The binder covers a helical stretch of Phenylacetic acid degradation b, a protein from Bacillales, together with the acidic loop that follows it. The helical surface mixes aliphatic and aromatic side chains with polar and charged ones.

Target sequence: MNTKKKSLCVYDVFTRIKRGDDLVHIGSVEAETEELAKVYASFTYDEEKWVEMLVVKRDQIYWIRKPEALLEKEEA

The binder is a nanobody (VHH) of 120 residues, with this starting sequence: EVQLVESGGRLVRTGGSLRLSCAASGLTSKRYLLSWFRQAPGKEREVVADINIPRGITWHADFVKGRFTISRDNAKNTVYLQMNSLKPEDTAVYYCARLYREDGRPAIHWGQGTQVTVSS

Computed backbone of the complex, before any changes:
């Protein structure tokens, strides 16, 4: 039962594990809203105490030079 | 069937304090996130705080930092939101939500909400 349905968007997740580290792309989540993307990211990547975690809606990313499938591939 | 029941919402004055409770039942997963969201009239739901289970790592949104504290009672599957220094801007329906994994995907259960009203 679900009385509300919104389009799913992909949000890329970036983190910094310590002050001074680079901001690193660690994966993505799909969510209906930005606020849901925040909690899905927090839940999905909850094994470290990140000092910084953010999400970016993927369709708000404007490539100058797009790497071939780099951000779309999963790594073991 | 998973049920989340919020309680504790009421009318309080500016500067007051309030504790919300979220009692969970029917849980089948041992690993999940419990979050408090709020929705003011005419606004989208926004995340306020969350806590992961079983690790217990907490998050608080910047707009409540230092004023609200999320905590849990593991023995009762209950999560609390202690709300201090309340402002009229905190007026909203507060929802408890549980995130878990279902078939490898995140899924969410919502409570019914509890109204918090902060008067001037």
């Amino acid at each position: 039962m679900n009385t509300k349905k919104k389009s799913l968007c992909v949000y890329d997740v970036f983190t910094r594990i310590k002050r001074g580290d680079d901001l690193v792309h660690i994966g993505s989540v799909e969510a209906e809203t930005e606020e849901l993307a925040k909690v899905y990211a927090s839940f999905t990547y909850d094994e470290e105490k990140w000092v910084e975690m953010l999400v970016v809606k993927r369709d708000q990313i404007y490539w100058i030079r797009k790497p071939e499938a780099l951000l779309e591939k999963e790594e073991a | 069937e998973v049920q989340l029941v919020e309680s504790g919402g009421r009318l309080v004055r500016t500067g007051g304090s309030l504790r919300l409770s979220c009692a969970a039942s029917g849980l089948t997963s041992k690993r999940y996130l419990l979050s408090w969201f709020r929705q003011a009239p005419g606004k989208e739901r926004e995340v306020v705080a969350d806590i992961n289970i079983p690790r217990g790592i907490t998050w608080h949104a910047d707009f409540v930092k230092g004023r609200f504290t999320i905590s849990r009672d593991n023995a009762k599957n209950t999560v609390y939101l202690q709300m201090n220094s309340l402002k009229p801007e905190d007026t909203a329906v507060y929802y408890c939500a549980r995130l878990y994994r279902e078939d490898g995907r995140p899924a969410i259960h919502w409570g019914q909400g509890t109204q918090v009203t902060v008067s001037s």

Residues are numbered sequentially along each chain, without an antibody scheme. All structures and outcomes here come from computed predictions, and none is measured. Every mutation is in the binder, and each mutant is made from and compared with the template, meaning the best design up to that point.

## Mutant 1: R31K

R31, in CDR1, forms a salt bridge with target D46. Replacing it with lysine makes no appreciable difference in silico. K31 keeps the positive charge and makes the same salt bridge, and the starting design remains the template.

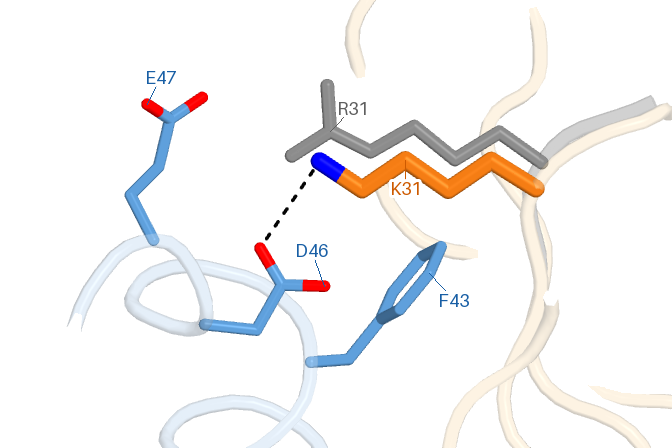
R31K is shown with the old side chain in gray, the new one in orange, and target F43, D46 and E47 in blue. Here and below, any dashes link polar atoms that lie close in one sampled model; the description keeps to bonds found in a majority of the models.

## Mutant 2: R31T

R31T exchanges the same arginine, the partner of target D46, for a short, neutral side chain. By the score, the mutant is level with the template. T31 has no stable contact with the target, which suggests that the salt bridge contributes little here. Arginine stays.

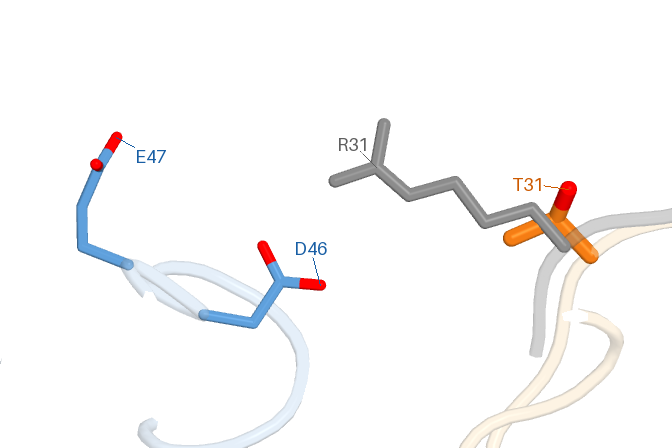
R31T is shown beside target D46 and E47.

## Mutant 3: Y32S

Y32, also in CDR1, only grazes target F43. With serine in its place, the design outperforms the template in silico, and Y32S is carried forward. S32 is just as marginal to target F43, but binder F37 gains packing against target E35. Removing the ring may let the nanobody settle differently, though the contacts at position 32 do not explain the gain.

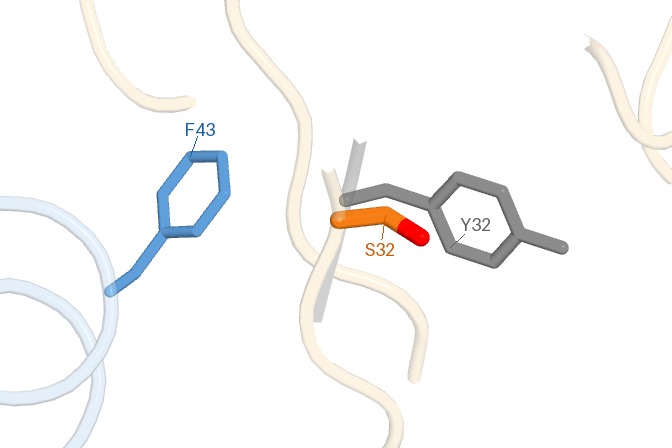
A close-up shows Y32S with target F43.

## Mutant 4: S35F

S35, at the end of CDR1, makes faint contact with target V39. Changing it to phenylalanine brings a large predicted loss. The mutant cannot be placed reliably on the target, so there are no new contacts to read. A likely cause is that the ring needs more room than this position offers.

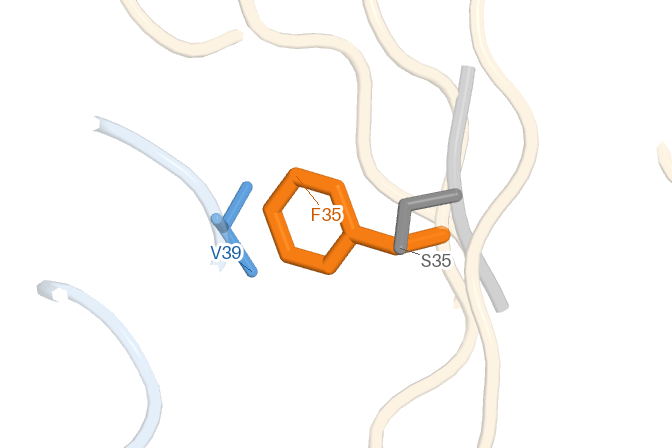
S35F is drawn with target V39.

## Mutant 5: I108A

I108A shortens a CDR3 side chain that lightly brushes target L36 and Y40. The mutant is far inferior by the score, and its binding pose is uncertain. Such light contacts hardly account for so large an effect. The isoleucine may support the shape of CDR3 or shield the edge of the hydrophobic interface, and it is retained.

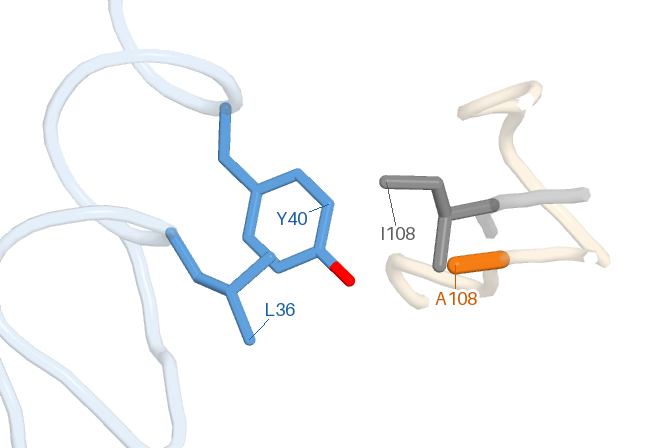
I108A appears with target L36 and Y40.

## Mutant 6: R55K

R55, in CDR2, hydrogen bonds to the backbone of target D46 and E47 in the acidic loop. Lysine here gives neither a predicted gain nor a loss. K55 keeps the bond to target E47 and loses the one to D46, so the latter seems dispensable. The template keeps R55.

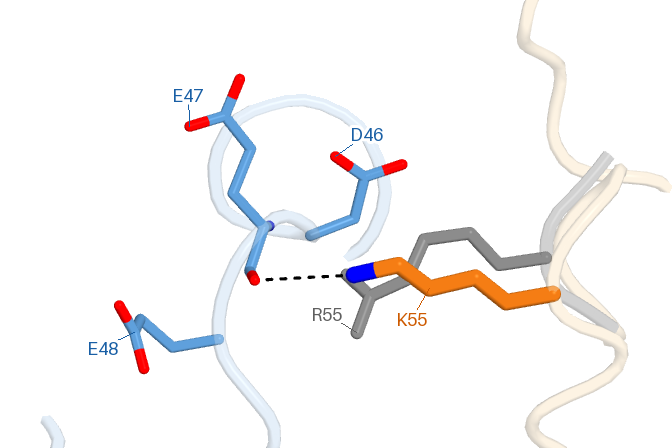
R55K is shown with target D46, E47 and E48.

## Mutant 7: L99K

L99, in CDR3, rests against target V39, Y40 and F43. The lysine mutant underperforms in silico by a wide margin, and no dependable arrangement of the complex emerges. Lysine would bring a charge into a nonpolar patch, where the cost of shedding its water probably goes unrepaid.

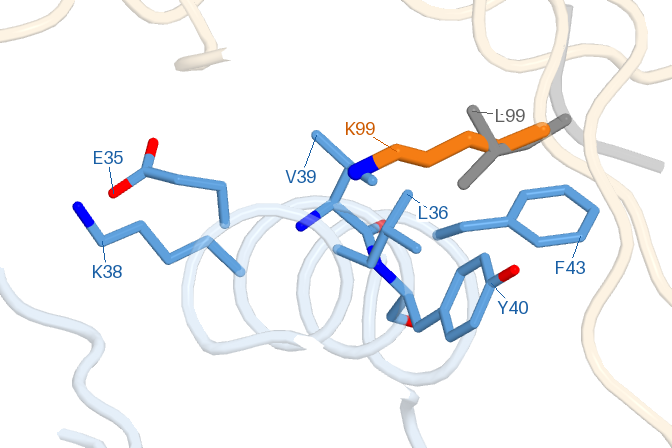
L99K is laid onto the earlier design's pose, with target residues including L36, V39, Y40 and F43.

## Mutant 8: L33I

L33, in CDR1, packs against target F43 in the current template. Its isomer isoleucine produces a predicted loss. I33 still meets target F43, but binder F37 loses its packing with target E35, and binder V47 with target K38. Branching closer to the backbone may shift the binder enough to loosen these framework contacts.

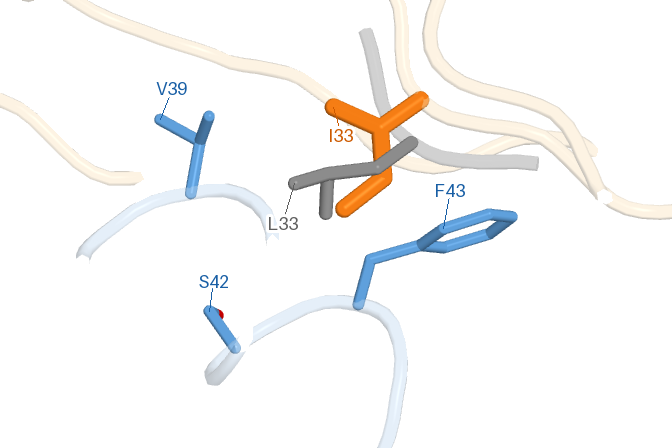
A close-up shows L33I with target V39, S42 and F43.

## Mutant 9: L99F

L99F puts an aromatic ring in place of the leucine that lies on target V39, Y40 and F43. This mutant is inferior by the score and is set aside. F99 keeps those partners and also reaches target L36, so touching more of the target is not enough. The larger, flat side chain probably fits the space less well.

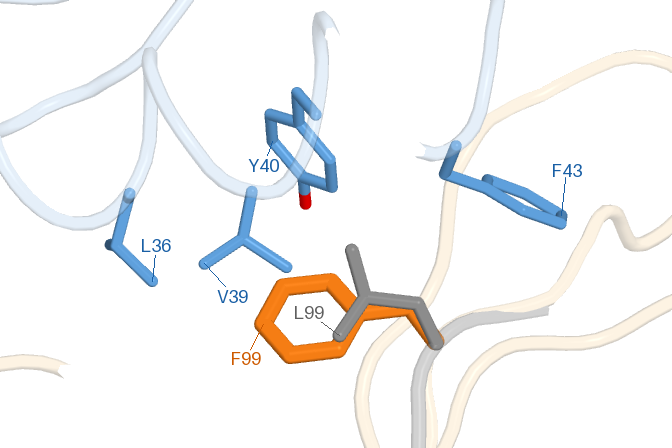
L99F is drawn with target L36, V39, Y40 and F43.

## Mutant 10: Y100F

Y100F removes the hydroxyl from a CDR3 residue that has only glancing contact with target F43. The prediction is essentially unchanged, and Y100 stays. F100 remains peripheral, which suggests that the hydroxyl matters little. Binder R31 loses a hydrogen bond to the backbone of target F43, and binder F37 its packing with target E35, at no evident cost.

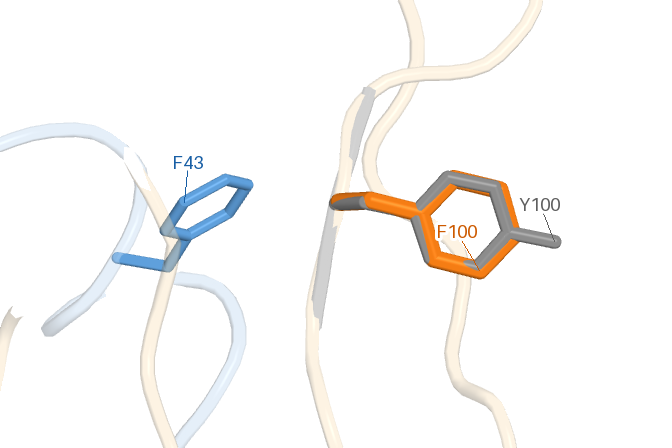
Y100F is shown next to target F43.

## Mutant 11: N52R

N52, in CDR2, scarcely reaches target D46. With the longer, positively charged arginine, the mutant performs on a par with the template and is not kept. R52 hydrogen bonds to the backbone and side chain of target S42 and packs against target D46. Binder R55 trades its bond to the backbone of target D46 for a salt bridge with that residue. Meanwhile, binder F37 and V47 lose packing with target E35 and K38 respectively, which may cancel the polar gains.

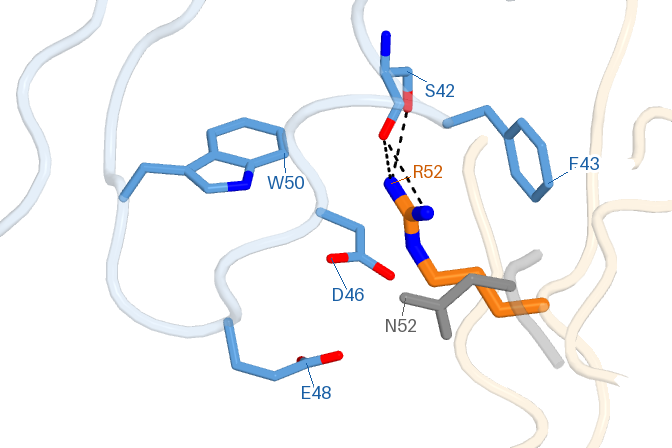
N52R appears with target S42, F43, D46, E48 and W50.

## Mutant 12: S35Y

S35Y places a tyrosine where the serine just touches target V39. The result is a large predicted loss, with no trustworthy pose for the complex. Tyrosine has a hydroxyl, as serine does, yet fares like phenylalanine. This points to the bulk of the ring as the shared problem.

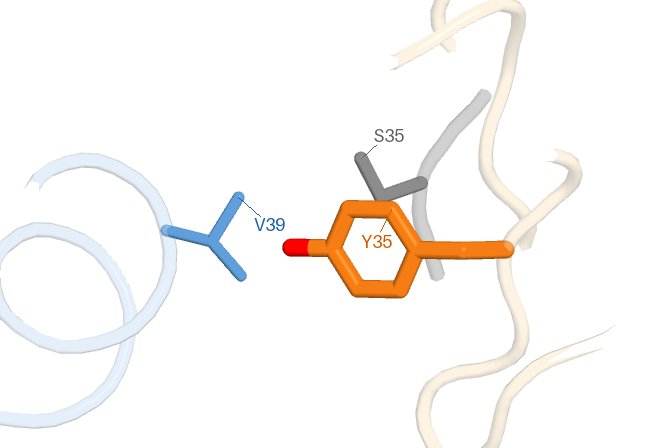
A close-up shows S35Y with target V39.

## Mutant 13: R101F

R101, in CDR3, leans on target F43. Substituting phenylalanine is neutral by the score, so R101 remains. F101 packs against target F43 and T44, and binder R31 gains a hydrogen bond to the backbone of target T44. Either side chain seems able to cover this spot, with no particular need for a charge.

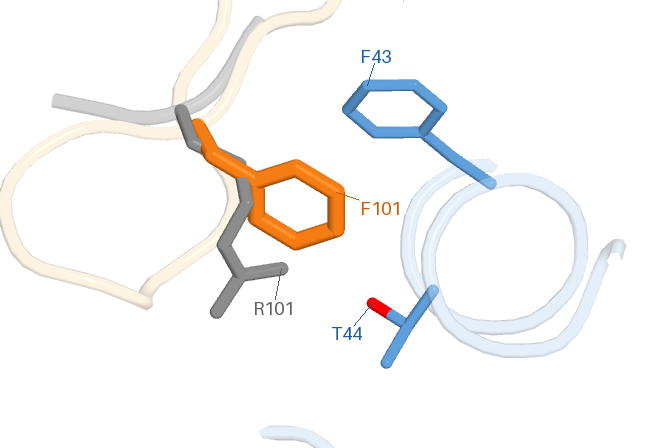
R101F is drawn with target F43 and T44.

## Mutant 14: L99I

L99I moves the branch point of the side chain that contacts target V39, Y40 and F43. The mutant is superior by the score, and the template becomes Y32S + L99I. I99 has the same partners, while its CDR3 neighbors gain packing: binder P106 on target F43 and binder I108 on target Y40. Binder F37 loses its contact with target E35. Taken with the lysine and phenylalanine results, this suggests that a medium-sized aliphatic residue suits the site, and that isoleucine lets CDR3 sit more snugly.

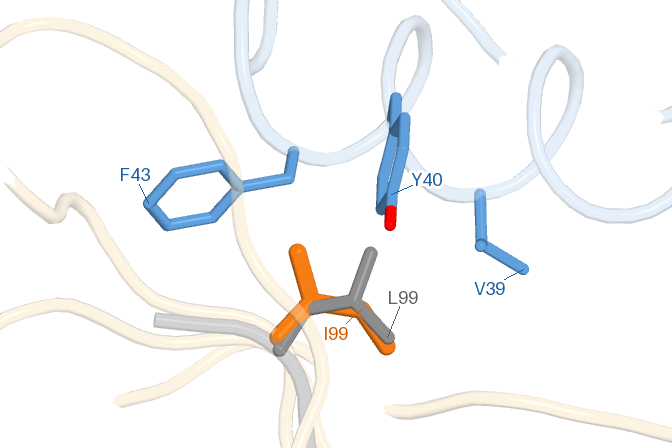
L99I is shown with target V39, Y40 and F43.

## Mutant 15: L33H

In this template, binder L33 lies against target V39 and F43. Histidine at this position yields a predicted gain and is carried forward. H33 packs against target S42, F43 and D46 and hydrogen bonds to D46. Binder W59, in CDR2, also gains packing with target K38 and V39 and a hydrogen bond to target S42. A polar ring plausibly suits this junction of helix and acidic loop, since it can lie against an aromatic neighbor while donating a hydrogen bond.

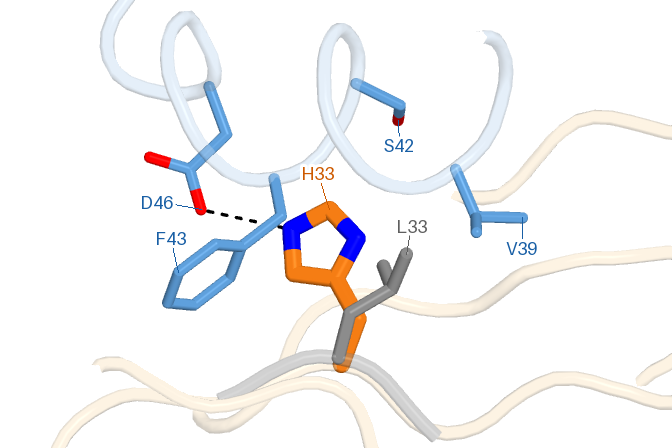
L33H appears with target V39, S42, F43 and D46.

## Mutant 16: H33Q

H33Q puts a flexible amide in place of the ring that touches target S42 and F43 and bonds to target D46. The mutant underperforms in silico, so histidine stays. Q33 hydrogen bonds to target S42 and to the backbone of target V39 and F43, and it still packs against F43. However, the bond to target D46 disappears, as do the contacts that binder W59 gains with histidine. Polarity alone appears insufficient, and the shape of the ring probably matters.

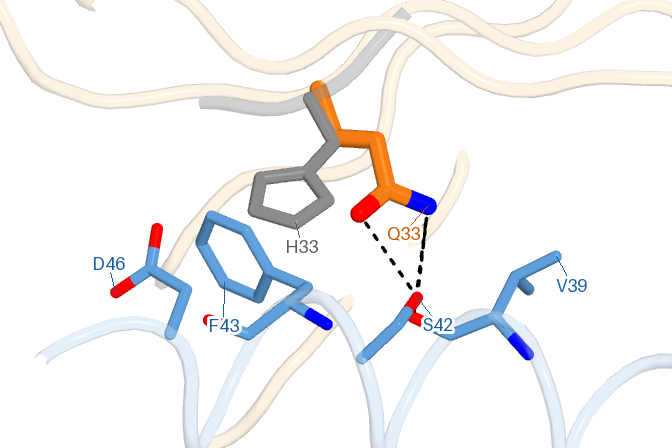
H33Q is drawn with target V39, S42, F43 and D46.

## Mutant 17: R55G

R55G removes the CDR2 side chain that hydrogen bonds to the backbone of target D46 and E47. In silico, the mutant roughly matches the template, which stays as it is. G55 makes no lasting contact with the target. As with R55K, these bonds seem to add little, perhaps because water can satisfy the loop's backbone about as well.

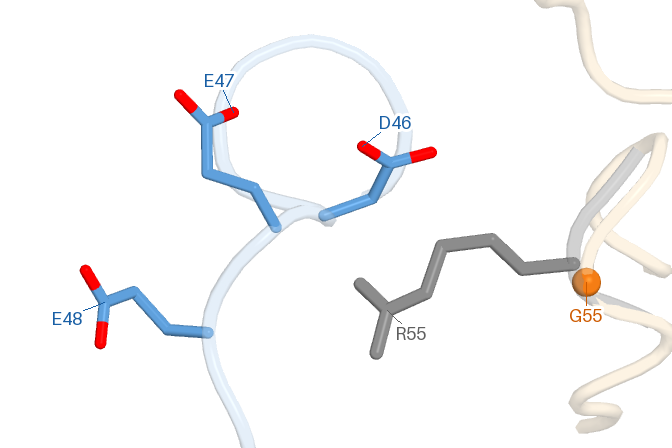
A close-up shows R55G with target D46, E47 and E48.

## The final template

The best design of the series is Y32S + L33H + L99I. It is far superior to the starting design by the score, and its interface is predicted with confidence.

Final sequence: EVQLVESGGRLVRTGGSLRLSCAASGLTSKRSHLSWFRQAPGKEREVVADINIPRGITWHADFVKGRFTISRDNAKNTVYLQMNSLKPEDTAVYYCARIYREDGRPAIHWGQGTQVTVSS

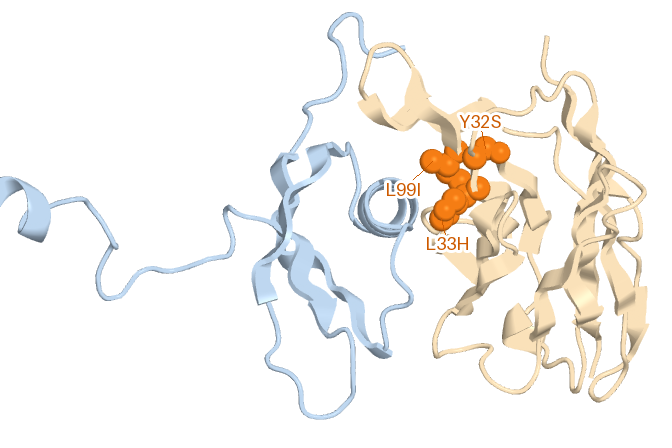
The whole final complex is shown with the target in pale blue, the binder in pale orange, and the side chains that differ from the start as orange spheres.

## What this target wants from a binder

The predictions favor a closely fitted nonpolar surface over target L36, V39, Y40 and F43. Binder I99, P106 and I108 supply it from CDR3, alongside framework F37, V47 and W110, although P106 and the framework residues are untested by mutation. Position 99 does best with isoleucine, followed by leucine. Position 108 favors isoleucine strongly over alanine, even in a template where its direct contacts are light.

Near target S42, F43 and D46, the favored residue at binder position 33 is histidine, which combines packing with a hydrogen bond and comes with added contacts from binder W59. Serine is preferred to the aromatic residues tried at binder positions 32 and 35. Positions 31, 52, 55, 100 and 101 tolerate the mutations tried, and altering contacts with the acidic loop from 31, 52 or 55 has little predicted effect.

The predictions weigh most heavily against an aromatic ring at binder position 35, lysine at 99 and truncation of 108 to alanine. They also disfavor phenylalanine at 99 and isoleucine or glutamine at 33.